The target is a cyanovirin-N domain-containing protein from the fungus Pseudogymnoascus, possibly just one domain of the full protein. The binder is a nanobody (VHH).

Target sequence: MHLKTCALSVALLSGLASAYVPIGYGQQLQNNDQANHWVVWVEGKSACPNSRTLGLLVKSPCGQKFKYDGVEYKLADCDQSNEPKSLVSGGVSWSCKLDHDKINCHSGTHDIVKHGYCK

Starting nanobody: QVQLVESGGGLVQVGGSLRLSCVVSGSVSRIFGMGWYRQAPGKRREMVADIFSNGITYYAGSVKGRFTISRDNAKKTSYLQMNNVKPEDTGVYYCRLIAAYTYWGQGTQVTVSS

Computed backbone of the complex, before any changes:
Amino acid sequence: MHLKTCALSVALLSGLASAYVPIGYGQQLQNNDQANHWVVWVEGKSACPNSRTLGLLVKSPCGQKFKYDGVEYKLADCDQSNEPKSLVSGGVSWSCKLDHDKINCHSGTHDIVKHGYCK
Amino acid sequence: QVQLVESGGGLVQVGGSLRLSCVVSGSVSRIFGMGWYRQAPGKRREMVADIFSNGITYYAGSVKGRFTISRDNAKKTSYLQMNNVKPEDTGVYYCRLIAAYTYWGQGTQVTVSS
């Protein structure tokens, strides 16, 4: 009979396979006359200061490349409100889910309004 | 120039109701969200409710089930319906607009009396 423990060993080998991380996303507020921005971070870790800026809120966040741990990602399938619906890396994609929150970055003008995460 | 004009503040009895309005005037590009914040004396300004352009709403735990945020896109107006108000709801209520920039109104006073 084949070794059934090989499937359990796959979890031990996950560090050798592509180490994809879940991605949080939302908008970072700016003070005064500065424009708001789309931001991403590793979901489950502090977004402040670990976020990456994707660009102005009025522009689509989809198609903007960003990296975590050597892996390149893009948000994708943005709707008419520029809300991303998926995350892609190479040929792999994940669905995004809404999970609204307000992340306090120790400044109300630089706080992050979380929209959701993709995994 | 973009302006946010709040109205509807005032004195309200404990357990009563009040409706706040915020009208966006001036030329604004795309509105991504509107919201209401409040500040009591000696406290930080806190989020009360947000409504995003996709229709999703968010409430502070202390007001969930009592307050309702809504909007009228044609009038560029946000409403905050405050029901069953408590003394803790006393404060200055600020409208916030999330567009290319974040805009704030000057605030309207809400005072809950017994």

Residues are numbered sequentially along each chain, not by an antibody scheme. The site on the target combines strand residues, including Gln27, Leu98, Val113 and His115, with loops around Asn36, Val58, Ser81 and His100, so it offers both hydrophobic surface and hydrogen-bonding partners. All structures and outcomes here are computed predictions, not laboratory measurements.

Each step mutates the baseline, the best design so far, and is compared with it. The starting nanobody has no reliably predicted position on the target.

## Step 1: Phe32→Gln

Phe32→Gln, in CDR1, is predicted to weaken binding. An aromatic ring gives way to a polar amide, which may cost useful hydrophobic surface, but neither design is placed well enough for contacts to explain the result. Phe32 stays.

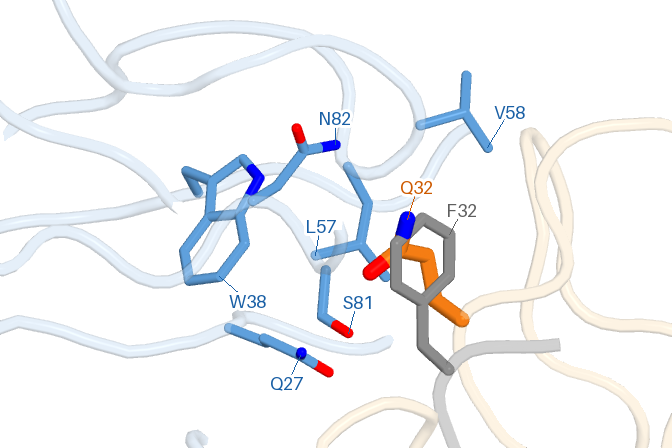
Phe32→Gln, with the old side chain in gray, the new one in orange, and target residues including Leu57, Val58, Ser81 and Asn82 in blue. These views use one predicted model apiece and draw its polar contacts as dashes; the description keeps to bonds found in a majority of the models.

## Step 2: Ala100→Lys

In CDR3, Ala100→Lys is predicted to strengthen binding. The nanobody now takes up a definite position, with its Lys100 lying against target Ala35 and Val58 and making a backbone-to-backbone hydrogen bond with target Asn36. No salt bridge appears for the lysine, so its long aliphatic stem may matter more than its charge. This design becomes the baseline.

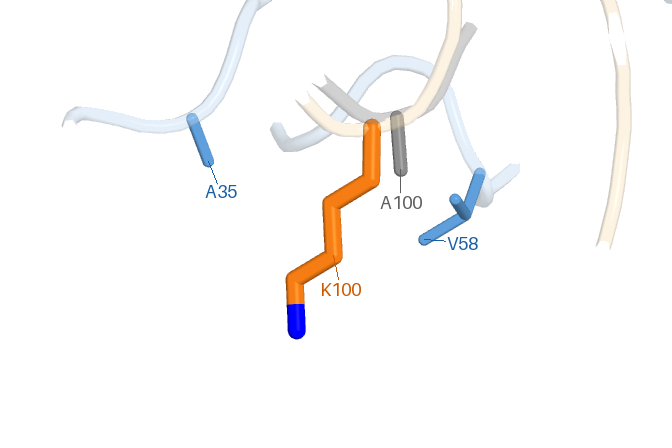
Ala100→Lys beside target Ala35 and Val58.

## Step 3: Thr102→Ser

Thr102→Ser, also in CDR3, is predicted to weaken binding greatly. The threonine hydrogen-bonds to target Asn36, and with serine the complex is no longer well defined. Serine keeps the hydroxyl and lacks only a methyl group, so the contact alone does not explain the loss. Perhaps the branched side chain steadies the loop in this background. The baseline keeps Thr102.

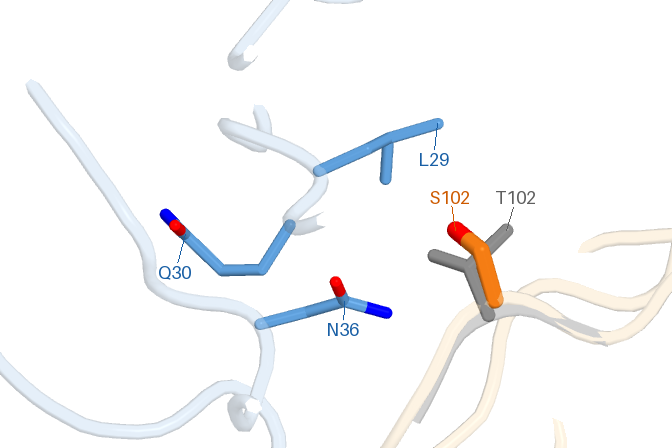
Thr102→Ser laid onto the baseline pose, near target Leu29, Gln30 and Asn36.

## Step 4: Tyr58→Ala

The CDR2 mutation Tyr58→Ala is predicted to weaken binding. The tyrosine rests against target His100, whereas the alanine variant has no dependable placement. A methyl group is probably too short to replace the ring's packing, and the mutation is dropped.

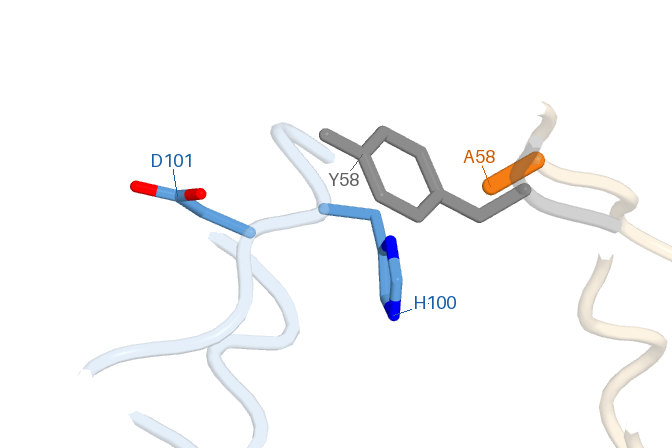
Tyr58→Ala beside target His100 and Asp101.

## Step 5: Phe32→Leu, Tyr58→Phe, Thr102→Ser

Together, Phe32→Leu, Tyr58→Phe and Thr102→Ser, one in each CDR, are predicted to strengthen binding. Leu32 preserves the packing against target Leu57 and Val58. Phe58, lacking the hydroxyl, meets target Leu98 and His115 as well as His100, and Ser102 keeps the hydrogen bond to target Asn36.

The wider interface shifts too. Binder Arg30 now touches target Val58, framework Arg44 forms a salt bridge with target Asp111, and binder Asn54 hydrogen-bonds to target Asp79. Meanwhile, binder Phe52 leaves target His100 and Val113, and binder Ile98 leaves target Leu29. No single mutation can take the credit, but the serine that was so costly alone is tolerated in this company. All three carry forward.

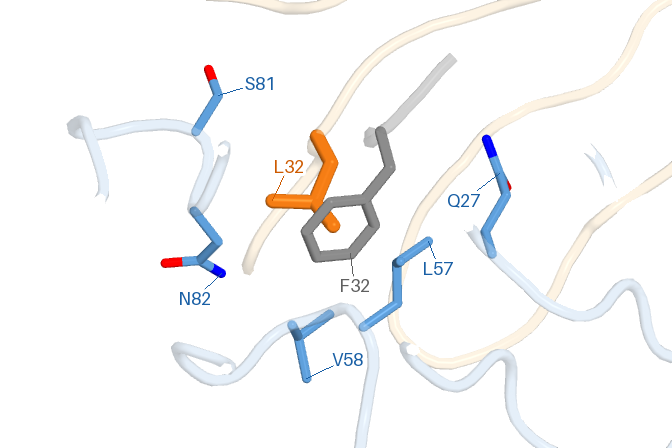
Phe32→Leu among target Gln27, Leu57, Val58, Ser81 and Asn82.

## Step 6: Lys100→Ala

The reversion Lys100→Ala is predicted to weaken binding. Alanine retains the backbone hydrogen bond with target Asn36 and still touches target Val58, but loses target Ala35. As in step 2, the longer side chain seems to add packing to what the backbone already provides. Lys100 stays.

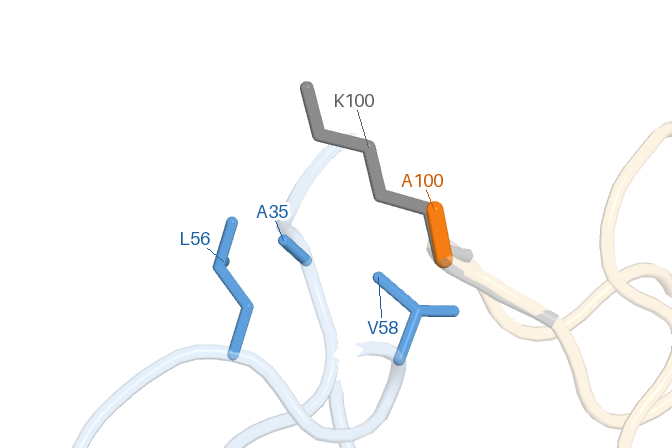
Lys100→Ala near target Ala35, Leu56 and Val58.

## Step 7: Asn54→Asp, Ile56→Gly, Tyr101→Arg

Combining Asn54→Asp and Ile56→Gly in CDR2 with Tyr101→Arg in CDR3 is predicted to weaken binding sharply. In the baseline, Asn54 hydrogen-bonds to target Asp79 and holds target Ser81 through packing and a backbone hydrogen bond. Ile56 lies against target Glu83 and Leu98, and Tyr101 against target Asp33, Gln34 and Ala35.

The variant cannot be placed reliably, and any of its mutations could be responsible. Aspartate brings a negative charge toward another, glycine removes a packing side chain, and arginine replaces a ring with a flexible cation. None is kept.

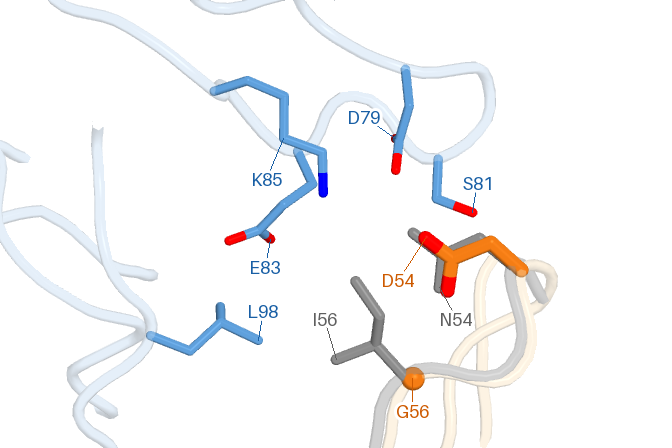
Asn54→Asp and Ile56→Gly laid onto the baseline pose, with target Asp79, Ser81, Glu83, Lys85 and Leu98.

## Step 8: Tyr101→Asn

On its own, Tyr101→Asn is predicted to weaken binding greatly. The tyrosine lies along target Asp33, Gln34 and Ala35, and with asparagine the nanobody's position becomes uncertain. Although this stretch of the target is largely polar, a broad ring apparently covers it better than a small amide does. Tyr101 remains.

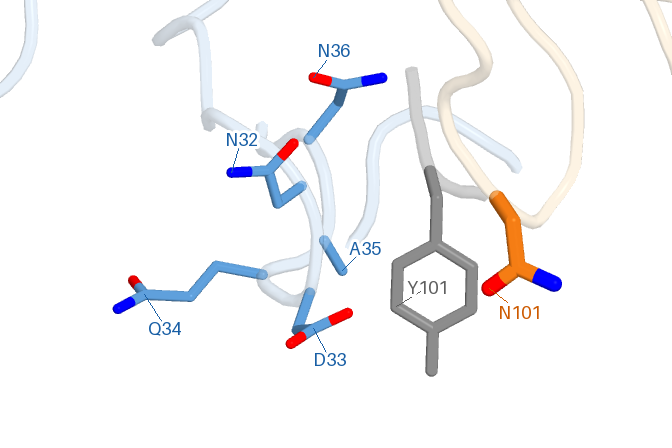
Tyr101→Asn superimposed on the baseline pose, along target Asn32 through Asn36.

## Step 9: Phe52→Met

In CDR2, Phe52→Met is predicted to strengthen binding. The phenylalanine sits against target His115, while the methionine only grazes target Gln27, so the contacts do not account for the gain. A flexible thioether may simply be easier to accommodate than a rigid ring. Met52 joins the baseline.

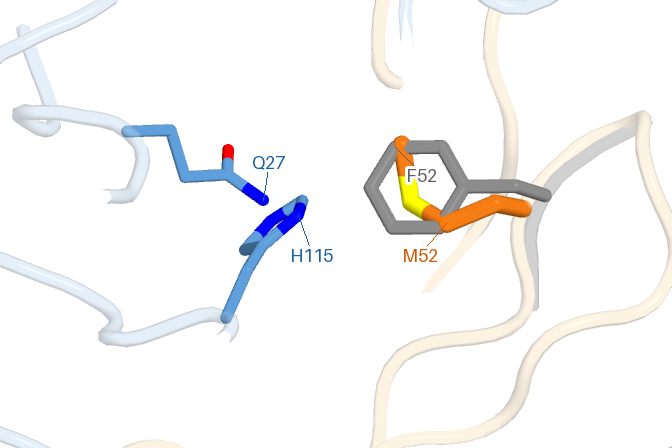
Phe52→Met near target Gln27 and His115.

## Step 10: Leu32→Met

Leu32→Met, in CDR1, is predicted to strengthen binding. Methionine keeps leucine's contacts with target Leu57 and Val58 and extends to target Ser81 and Asn82. Its longer, unbranched chain seems well suited to spanning the two loops. Elsewhere, binder Met52 settles against target His115, and binder Tyr59 gains a backbone hydrogen bond to target His100. Met32 carries forward.

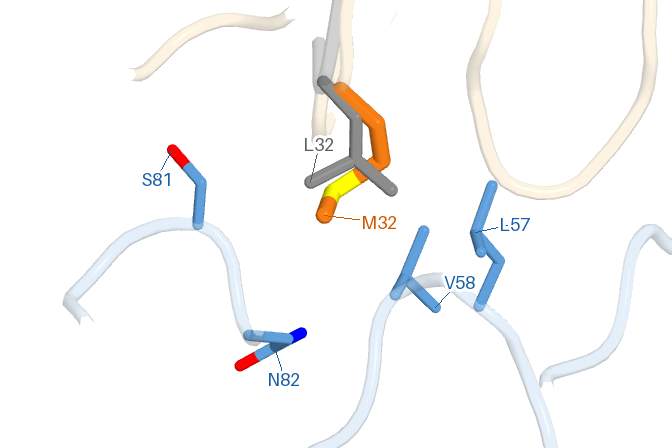
Leu32→Met among target Leu57, Val58, Ser81 and Asn82.

## Step 11: Ser102→Arg

Back in CDR3, Ser102→Arg is predicted to weaken binding severely. Serine hydrogen-bonds to target Asn36, whereas arginine yields no convincing complex. A long, charged side chain probably fits poorly where a small hydroxyl makes a close contact. Ser102 is retained.

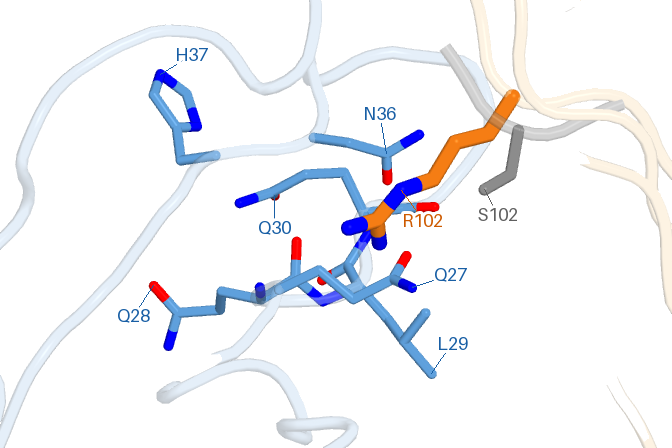
Ser102→Arg laid onto the baseline pose, near target Gln27 through Gln30, Asn36 and His37.

## Step 12: Ser53→Met, Phe58→Met, Tyr101→Asn

Ser53→Met and Phe58→Met in CDR2, made together with Tyr101→Asn, are predicted to weaken binding greatly. In the baseline, Ser53 hydrogen-bonds to target Ser81, Phe58 contacts target Leu98, His100 and His115, and Tyr101 covers target Gln34 and Ala35. The variant has no settled position. Asn101 was very costly alone and could suffice to explain this, though losing the Ser53 hydroxyl may contribute. The baseline is unchanged.

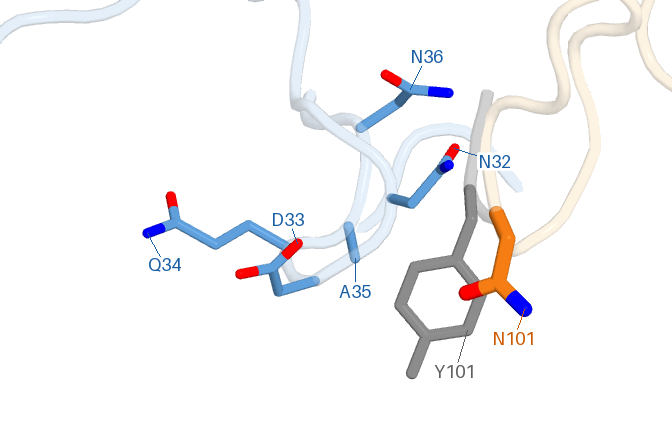
Tyr101→Asn, with the variant laid onto the baseline pose beside target Asn32 through Asn36.

## Step 13: Tyr101→Glu

Tyr101→Glu is predicted to weaken binding by a wide margin. The ring that covered target Gln34 and Ala35 is gone, and the complex becomes ill defined. A carboxylate near target Asp33 may be unfavorable, but neutral asparagine also fared badly, making lost ring packing the simpler inference. The tyrosine stays.

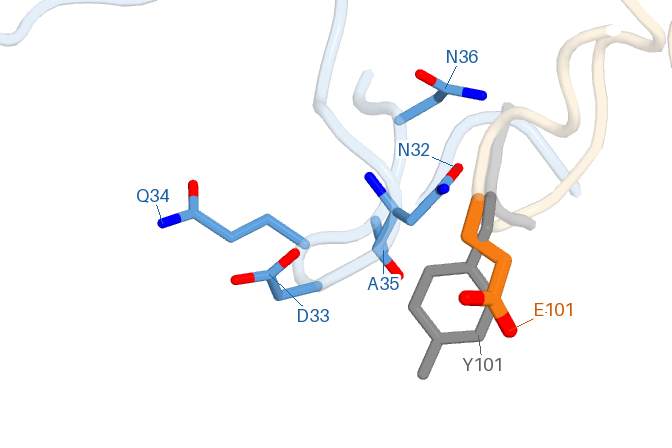
Tyr101→Glu superimposed on the baseline pose, along target Asn32 through Asn36.

## Step 14: Phe58→Met

Taken alone, Phe58→Met is predicted to leave binding about the same. Methionine keeps target His100 and His115 and exchanges target Leu98 for Val113, while framework Met47 shifts its contact from target His100 to target Lys102. A sizeable hydrophobic side chain seems sufficient here, which suggests that this mutation was not the main problem in step 12. With no gain, the baseline keeps Phe58.

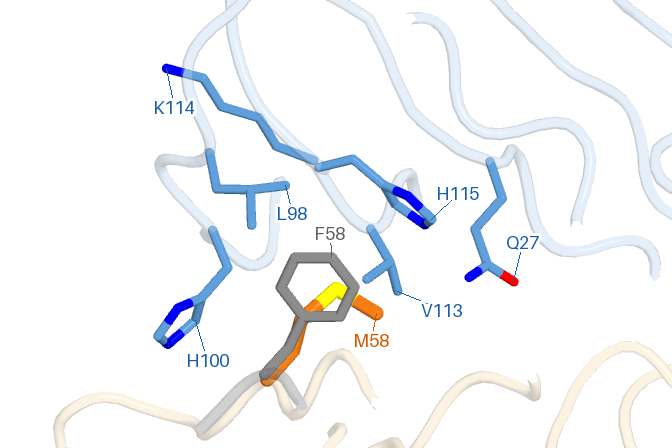
Phe58→Met among target residues including Leu98, His100, Val113 and His115.

## Step 15: Tyr59→Arg, Tyr101→Glu, Ser102→Glu

The combination of Tyr59→Arg in CDR2 with Tyr101→Glu and Ser102→Glu in CDR3 is predicted to weaken binding sharply. The original residues provide, respectively, a backbone hydrogen bond to target His100, packing against target Gln34 and Ala35, and a hydrogen bond to target Asn36. The variant's placement is too uncertain to assign contacts. Glu101 was already very damaging alone, so the effects of the other two cannot be separated out. All three are discarded.

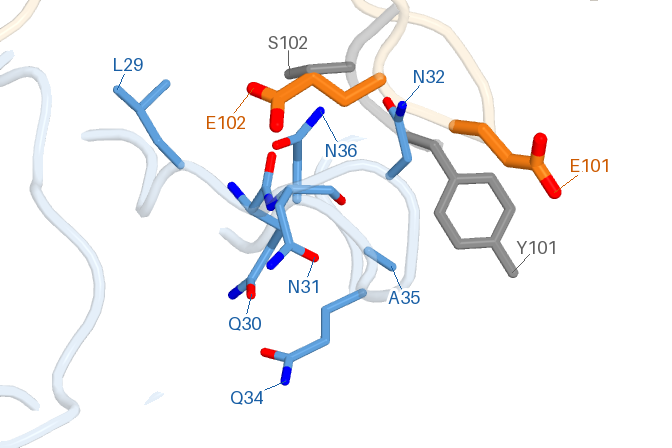
Tyr101→Glu and Ser102→Glu laid onto the baseline pose, near target residues including Gln30, Gln34, Ala35 and Asn36.

## Step 16: Tyr101→Thr

Tyr101→Thr is predicted to weaken binding greatly. Threonine offers a hydroxyl but little of the flat surface that tyrosine lays over target Gln34 and Ala35, and no reliable complex emerges. This again points to the ring as the important feature, and Tyr101 is kept.

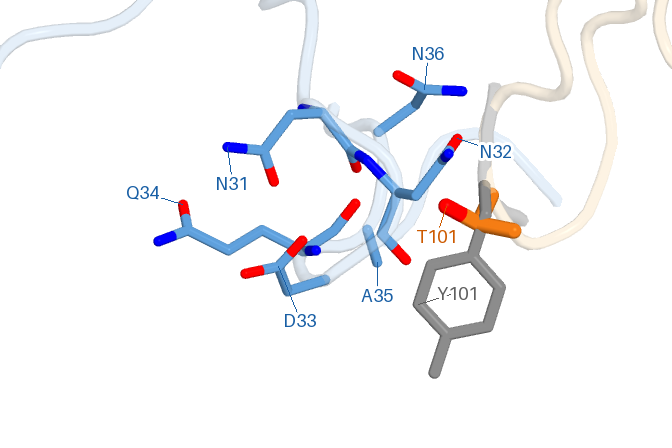
Tyr101→Thr superimposed on the baseline pose, along target Asn31 through Asn36.

## The resulting design

The best design overall is the one from step 10: QVQLVESGGGLVQVGGSLRLSCVVSGSVSRIMGMGWYRQAPGKRREMVADIMSNGITFYAGSVKGRFTISRDNAKKTSYLQMNNVKPEDTGVYYCRLIAKYSYWGQGTQVTVSS

It carries Phe32→Met, Phe52→Met, Tyr58→Phe, Ala100→Lys and Thr102→Ser. It is predicted to bind far more strongly than the starting nanobody, through a confidently modelled interface.

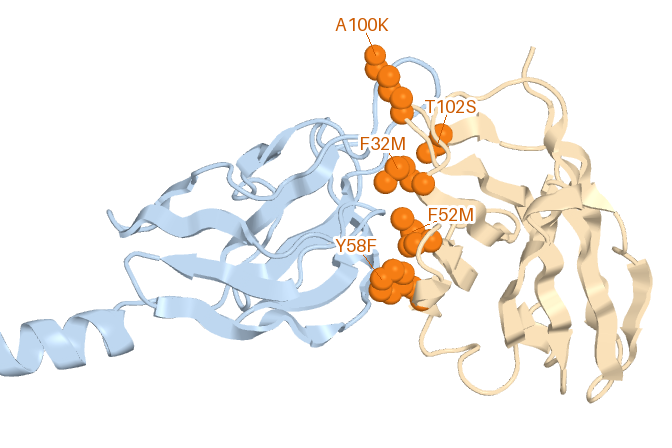
The whole final complex, with the target in pale blue, the nanobody in pale orange, and side chains that differ from the start as orange spheres.

## What this target wants from a binder

The predictions favor a CDR3 fastened to target Asn36 by hydrogen bonds from the backbones of binder Ala99 and Lys100 and from a small hydroxyl-bearing residue at 102. Whether serine can replace threonine there depends on the rest of the design. At binder position 100, lysine is preferred to alanine and ends up against target Leu56 and Val58. At 101, tyrosine over target Gln34 and Ala35 is strongly favored above every replacement tried.

In CDR1 and CDR2, the predictions favor hydrophobic side chains with reach: methionine at 32 to span the target's Val58 and Ser81 loops, methionine at 52 against target His115, and phenylalanine or methionine at 58 against target His100 and His115. Binder Ile56 adds packing on target Leu98. Polar contacts complete the interface, from binder Arg30, Arg44, Ser53, Asn54 and Arg96 to target Gln80, Asp111, Ser81, Asp79 and Gln27, respectively, though none of these supporting residues is tested alone.

The predictions argue against giving up the binder's ring at 101, putting a long, charged side chain at 102, trimming 58 or 100 to alanine, or placing glutamine at 32.